# Shaping a minibinder against a Desulfovibrionaceae glycosyl transferase

The target, a group 2 family glycosyl transferase from Desulfovibrionaceae: MPDAAPRYSIITPSRGDRPVALGLAIDSARTAMERAGLAPGDVEMLIGFDGVKGERVRPDGFVRWFDFRPDKDYGNAIRNGLLRAARGRRILFLDDDNSLTPEAFLIYEAYPDVDLLIARIDVSLAHKAAYLPVIEEGRDPVWQSNIDPLCLCMTRELAVVRCEGWQGRSYEADYRNMLRYYRRARSVQFSERTVGIYDSGRGLDEGGLNFRQVRKEQENAAS

The starting binder, 63 residues long: MIEIENKSEFIRRFREFAKENLPVVLNDDTSDEEVLDSLSIFFPIPISESELVKRLRELGLLD

Backbone model:
């Protein structure tokens, strides 16, 4: 009688140009599931390739693969399509150049009934800061550049139904969507525990760097 | 999850439908499982089984 929906859907857009990093992302999800004692049916990972038939780099049964028509708007349409296909009670975002910490699902499971959980991610590989979001007493931590989709775990009801998915067409779509989720959440919890590692897959694939990563490599080479 | 009595005919019709109606590419080497998975993009949860069957018949994807 396997009719239970997954507890979690991981949303992973990919350009298809970083198969080694994508593999690391999948491996990190598997490790985090195992650490938390989640069964194979408890988590699904939806991977959507932007404009290519992408390599299915892992045989894992929790992964669902999609090939999308090209999206020239920073993967926003891909993320939205995957979000529409998600079956999990809770949603989290994991780009193909990032990873989850081994503790990620243990952390999510500690707050099983919250509508939106905002947890820390390690950003030290990409930025001067050590983590996001930075929490300051008396200040709401949801502001531009202080939060990343990797920080979020939220109900599917919030993300897909109440907020109508992932909208917009620009770089600032990330922040606008996250602010909308935050503003419409019926309950919010912040956690100072780390659920993800930003840019953990950087440089693992020849030619797989994004715009920010290319700029950082150019800056390092000039020093 | 609904049971589809003539799965191969459904998949054939859905492949044609998807060309105009979904943002995904379904070509000859896309597996039947991946084709069926793409249905959820068009009909996101929540949708009841009876409503899903009704919608699929209206679209000509089921008899």
């Amino acid at each position: 009688m396997p009719d239970a929906a997954p507890r979690y859907s991981i949303i992973t857009p990919s350009r298809g140009d970083r198969p080694v990093a994508l593999g690391l992302a999948i491996d990190s999800a598997r490790t985090a599931m195992e650490r938390a004692g989640l069964a194979p049916g408890d988590v699904e990972m939806l991977i959507g390739f932007d404009g290519v038939k992408g390599e299915r780099v892992r045989p894992d049964g929790f992964v669902r693969w999609f090939d999308f028509r090209p999206d020239k708007d920073y993967g926003n349409a891909i993320r939205n399509g995957l979000l529409r296909a998600a079956r999990g009670r809770r949603i989290l975002f994991l780009d193909d150049d990032n990873s989850l910490t081994p503790e990620a699902f243990l952390i999510y499971e500690a707050y099983p009934d919250v509508d939106l959980l905002i947890a820390r991610i390690d950003v030290s590989l990409a930025h001067k800061a050590a983590y996001l979001p930075v929490i300051e007493e008396g200040r709401d931590p949801v502001w531009q550049s202080n939060i990343d989709p990797l920080c979020l775990c939220m109900t599917r009801e919030l993300a897909v139904v109440r907020c109508e998915g992932w909208q917009g067409r620009s770089y600032e779509a990330d922040y606008r969507n996250m602010l909308r989720y935050y503003r419409r959440a019926r309950s919010v919890q912040f956690s100072e525990r780390t659920v993800g590692i930003y840019d953990s897959g950087r440089g693992l694939d020849e030619g797989g760097l994004n715009f920010r990563q290319v700029r950082k490599e150019q800056e390092n080479a000039a020093s | 999850m609904i049971e589809i009595e003539n799965k191969s005919e459904f998949i054939r019709r859905f492949r044609e439908f998807a060309k105009e109606n979904l943002p995904v590419v379904l070509n000859d080497d896309t597996s039947d499982e991946e084709v069926l998975d793409s249905l959820s993009i068009f009909f996101p949860i929540p949708i009841s089984e009876s409503e899903l069957v009704k919608r699929l018949r209206e679209l000509g994807l089921l008899d």

The site centers on a target strand running from Arg64 to Phe68, flanked by Arg56, Arg69, Arg84, Ala85, Arg87 and Arg156. The binder meets it with the end of helix 1, the following loop, helix 2 and a second loop. Every structure and outcome here is computed rather than measured.

## 1. P44V

Should P44V bind worse than the starting design? No, it is predicted to bind about the same. Valine packs against the target's Arg84 just as this loop proline does, although the binder's Asp37 loses touch with the target's Phe66. Pro44 stays.

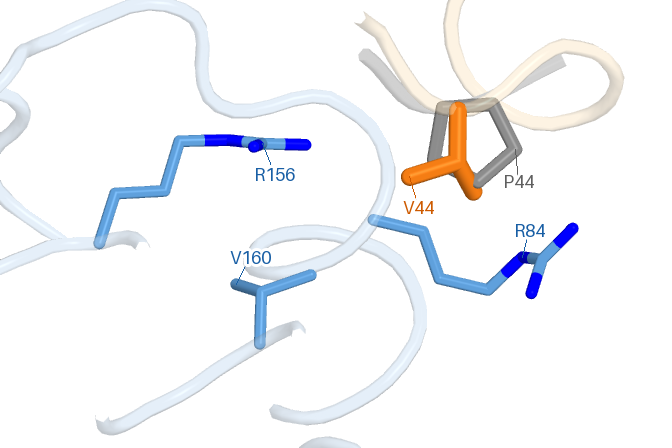
P44V near target Arg84 and Arg156, with the old side chain gray, the new one orange and target residues blue. Only one of the repeated predictions is pictured each time, with dashes for its possible hydrogen bonds; the discussion ignores those that don't recur across predictions.

## 2. I45Q

What is the expected affinity change for I45Q? None to speak of. In the second loop, Ile45 rests on the target's Arg87 and Arg156, with a backbone hydrogen bond to the latter. Glutamine gives up Arg156 and lies against Ala86 and Arg87, perhaps an even trade. The binder's Asp37 again leaves Phe66, and the candidate is set aside.

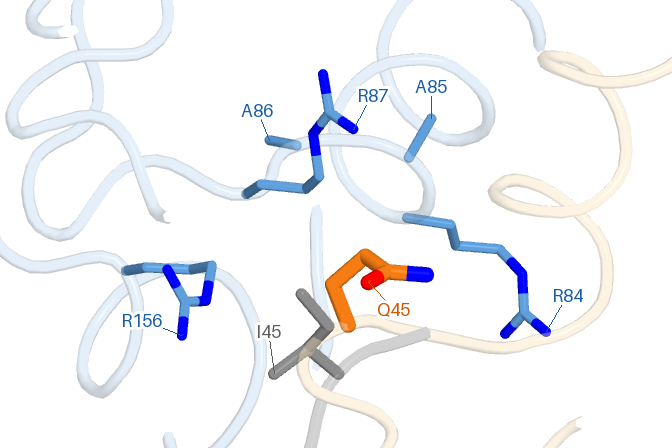
I45Q with target Ala86, Arg87 and Arg156.

## 3. E34Q

Does E34Q undermine what the starting design does well? No, it is predicted to keep pace. Glu34, in helix 2, forms a salt bridge with the target's Arg56 but also sits near the like-charged Asp67. Removing the charge may cancel both attraction and repulsion, though glutamine's placement is uncertain. Glu34 remains.

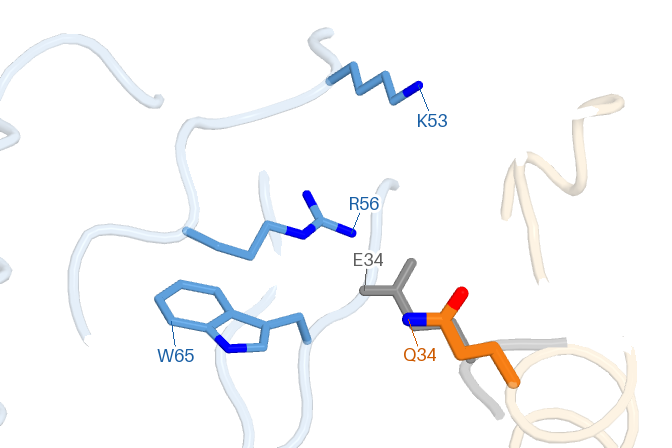
E34Q with target Lys53, Arg56 and Trp65.

## 4. D29W

Would D29W tighten or loosen the grip? Loosen it, the prediction says, so it is dropped. Asp29, in the first loop, only grazes the target's Lys53. A bulky, neutral ring may suit that positive neighbor less well, but the tryptophan cannot be placed reliably.

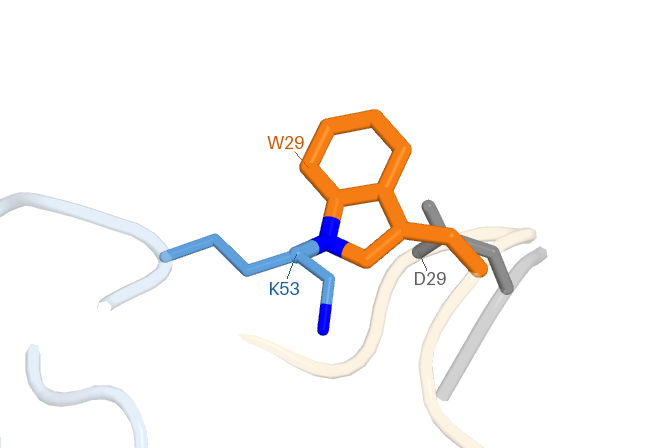
D29W beside target Lys53.

## 5. I45P

Should I45P bind worse than the starting design? No, it is predicted to bind far better and becomes the best design so far. Proline keeps isoleucine's backbone hydrogen bond to the target's Arg156 and its contact with Arg87, while its packing shifts from Arg156 to Ala85. The ring plausibly stiffens the loop in a shape that fits, which flexible glutamine would not do. The gain comes even though the binder's Val24 loses a backbone hydrogen bond to the target's Arg69.

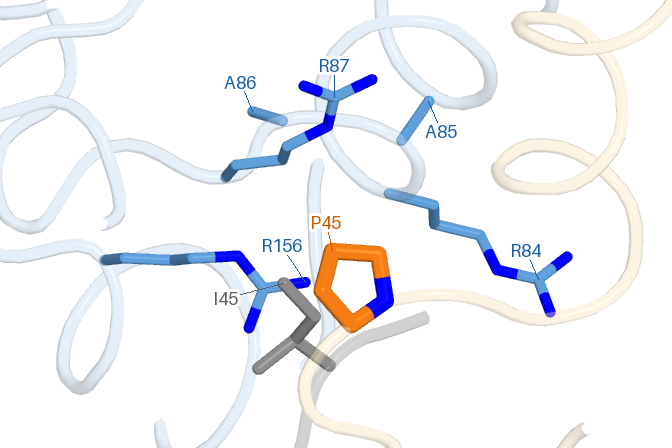
I45P with target Ala85, Arg87 and Arg156.

## 6. N27Q

How is affinity expected to change with N27Q? Hardly at all. Asn27, in the first loop, just brushes the target's Lys53. The longer glutamine packs against it, and the binder's Asp29 gains a salt bridge to the same lysine. Binder Ile41 meanwhile loses contact with target Ala85, possibly offsetting those gains. The replacement is not kept.

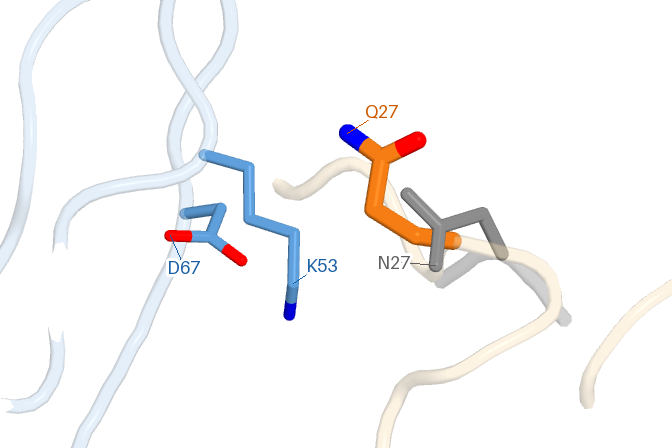
N27Q with target Lys53 and Asp67.

## 7. L36M

Does L36M undermine the best design so far? No, it builds on it, with better predicted binding, and is carried forward. Neither leucine nor methionine at this helix 2 position makes steady contact with the target, so the contacts don't explain the gain.

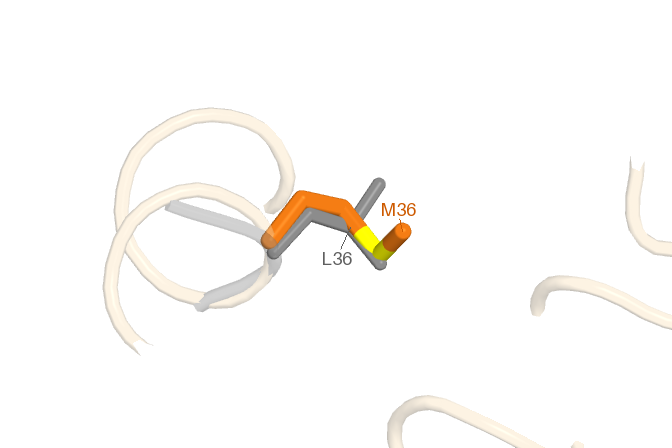
L36M, with no target residue close enough to draw.

## 8. V25W

Would V25W tighten or loosen the modelled grip? Loosen it greatly, so Val25 stays. This first-loop valine pairs backbone to backbone with the target's Asp67 and packs on Arg69. Tryptophan keeps the pairing but leaves Arg69 for Gly51, Val52 and Asp67.

Elsewhere, binder Val24 comes off target Asp67, binder Glu34 comes off target Trp65, and binder Asp37 loses its backbone hydrogen bond to target Arg64. The large ring seems to unsettle the fit along the whole strand.

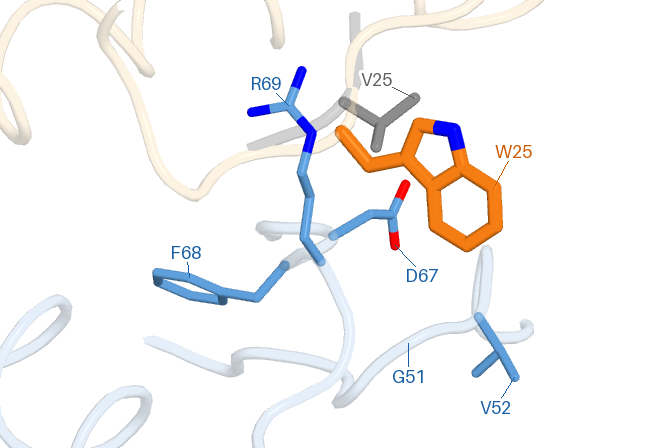
V25W with target Gly51, Val52, Asp67 and Arg69.

## 9. R15K

Should R15K bind worse than the best design so far? No, it is predicted to bind better, and it is kept. The replacement preserves a positive charge in helix 1. Neither side chain touches the target steadily, which leaves the cause unclear.

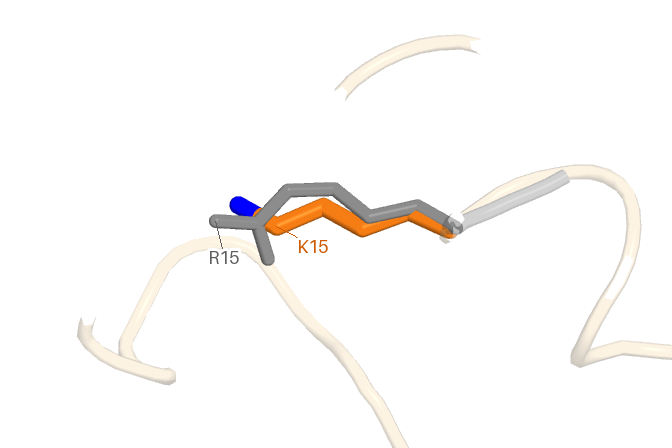
R15K, with no target residue near enough to show.

## 10. D37N/L39V

What is the expected affinity change for D37N/L39V? A decrease, and neither replacement is kept. Both lie in helix 2. Asparagine preserves Asp37's packing on the target's Arg64 and Phe66 and its backbone hydrogen bond to Arg64, but it cannot form the salt bridge with that arginine.

The lost charge is a likely cause. Position 39 has no steady target contact either way, but valine is a poorer helix former than leucine and may share the blame.

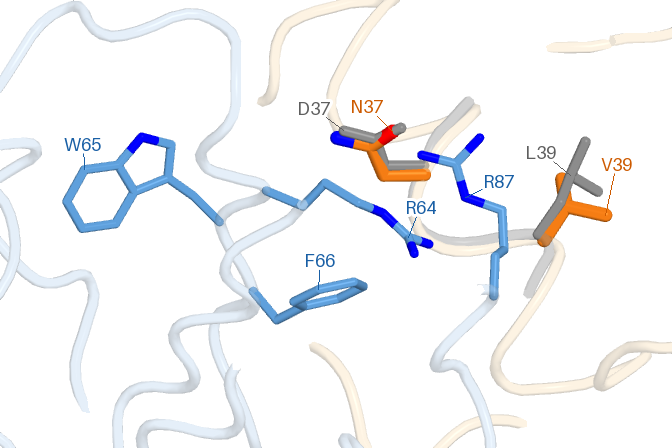
D37N/L39V with target Arg64, Trp65 and Phe66.

## 11. S38P

Does S38P undermine the best design so far? Yes, severely in the prediction, and it is discarded. Ser38 makes only glancing contact with the target's Phe66, but it lies within helix 2, between the binder's Asp37 and Ile41. Proline lacks the backbone NH a helix relies on and may distort this stretch, although its position is unresolved.

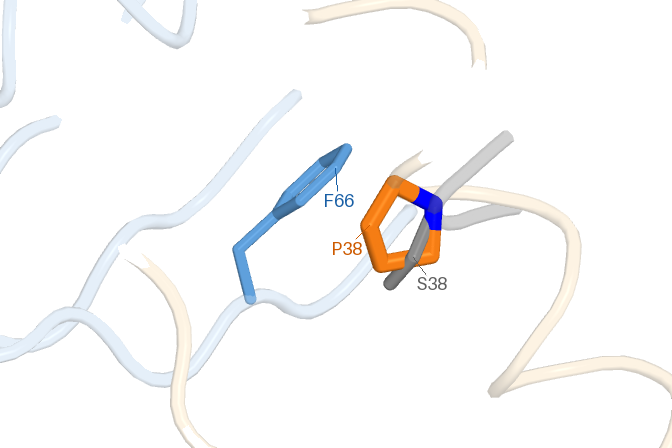
S38P beside target Phe66.

## 12. I2P/D37N

Would I2P/D37N tighten or loosen the grip? It is predicted to loosen it, so both are dropped. Position 2, in the binder's opening loop, has no steady target contact before or after. Asn37 retains only the backbone hydrogen bond to the target's Arg64, losing the salt bridge and the packing on Arg64 and Phe66. Binder Ser40 gains a hydrogen bond to the backbone of target Ala85.

Both candidates with D37N fare worse, which points to the charge, though that replacement is never tested alone.

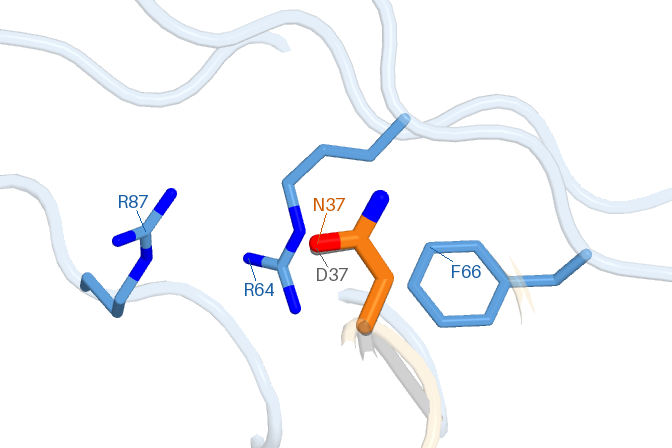
D37N with target Arg64, Phe66 and Arg87.

## 13. V25I/I41P

Should V25I/I41P bind worse than the best design so far? Yes, far worse by prediction, and it is set aside. Binder Val25 holds the target's Asp67 and Arg69, while binder Ile41 covers Phe66 and Ala85. Neither new residue can be placed with confidence. Proline could disturb helix 2 and remove hydrophobic packing, and isoleucine could crowd the strand, but their effects cannot be separated.

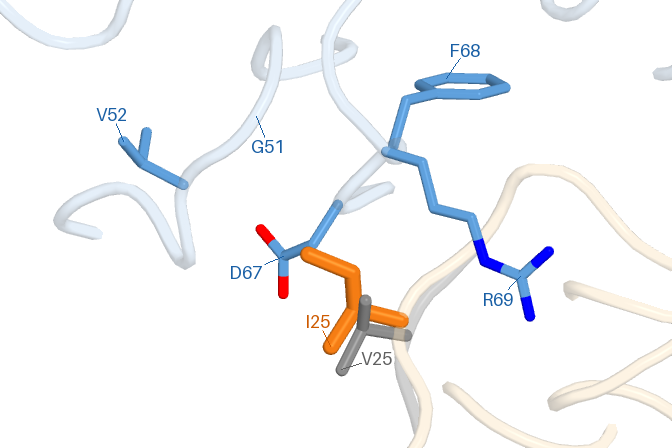
V25I with target Asp67, Phe68 and Arg69.

## 14. S50E

What does S50E do to the expected affinity? Nothing of note. This helix 3 position makes no lasting target contact as serine or glutamate, so the added charge apparently finds no partner. Ser50 stays.

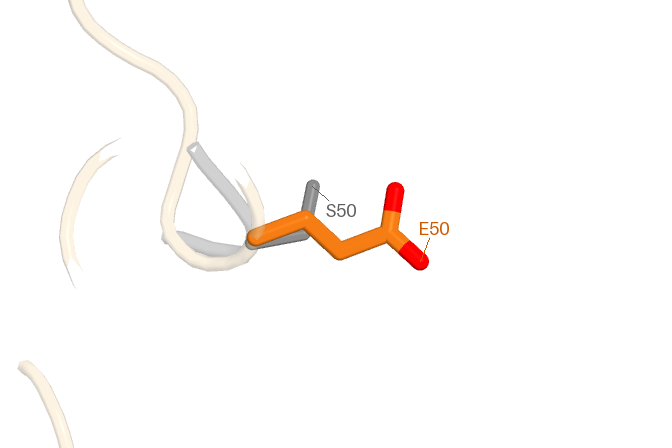
S50E, with no target residue within drawing range.

## 15. N27D/V53K

Does N27D/V53K undermine the best design so far? No, it improves predicted binding, and both replacements are carried forward. The binder's Asn27 has no steady contact at this stage, whereas Asp27 forms a salt bridge with the target's Lys53. The binder's own position 53, in helix 3, makes no steady contact as valine or lysine.

The charge pair, which neutral Gln27 could not supply itself, is an appealing explanation, but V53K may also contribute.

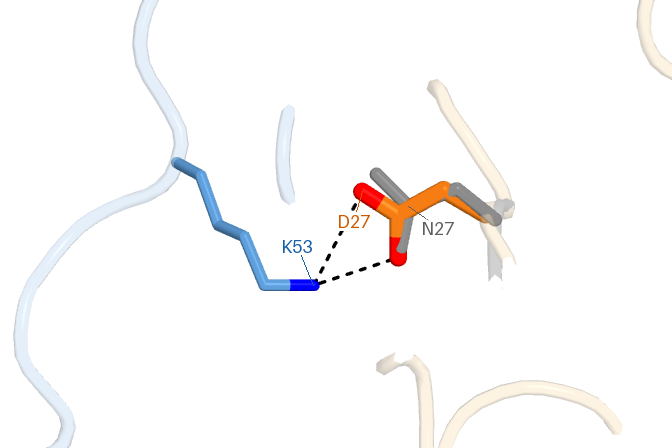
N27D beside target Lys53.

## 16. I4L/E20D

Would I4L/E20D tighten or loosen the predicted grip? Neither, likely, and the pair is not kept. These are conservative replacements in the opening loop and helix 1, with no steady target contact before or after. Binder Pro44 loses its packing on target Arg84 at no evident cost.

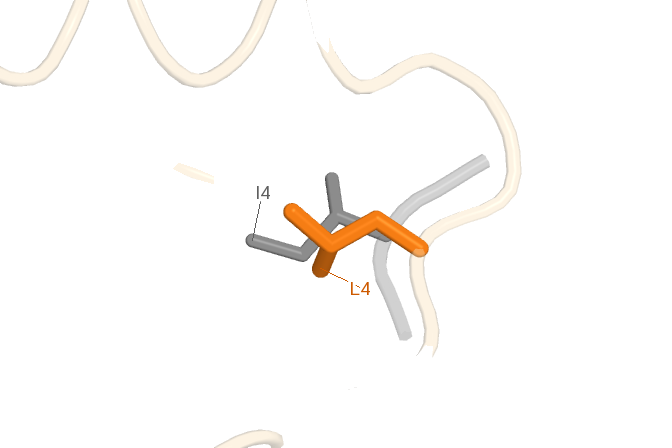
I4L, with no target residue close enough to appear.

## What this target wants from a binder

The best design overall carries R15K/N27D/L36M/I45P/V53K: MIEIENKSEFIRRFKEFAKENLPVVLDDDTSDEEVMDSLSIFFPPPISESELKKRLRELGLLD

It is predicted to bind far better than the start, with a confidently modelled interface.

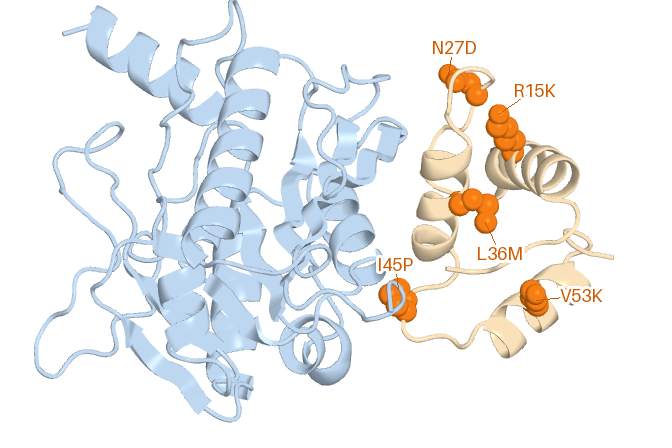
The final complex, with the target pale blue, the binder pale orange and side chains that differ from the start as orange spheres.

The predictions favor a binder whose Pro23, Val24 and Val25 lie along the target's Asp67 to Arg69, held by backbone hydrogen bonds, with a compact side chain at 25. Hydrophobic Ile41 covers the target's Phe66, Phe68 and Ala85. Proline at binder position 45, against target Ala85 and Arg87, gives the largest gain, while position 44 also accepts valine.

Acidic side chains appear to suit this positively charged site: binder Asp37 pairs with target Arg64, and binder Asp27 with target Lys53, though neither effect is isolated. Binder Glu34 pairs with target Arg56, but glutamine does about as well there. The binder's Lys15 and Met36 are favored for reasons the contacts don't reveal.

The predictions argue against tryptophan at binder positions 25 and 29, against proline within helix 2 and, more tentatively, against removing the charge from Asp37.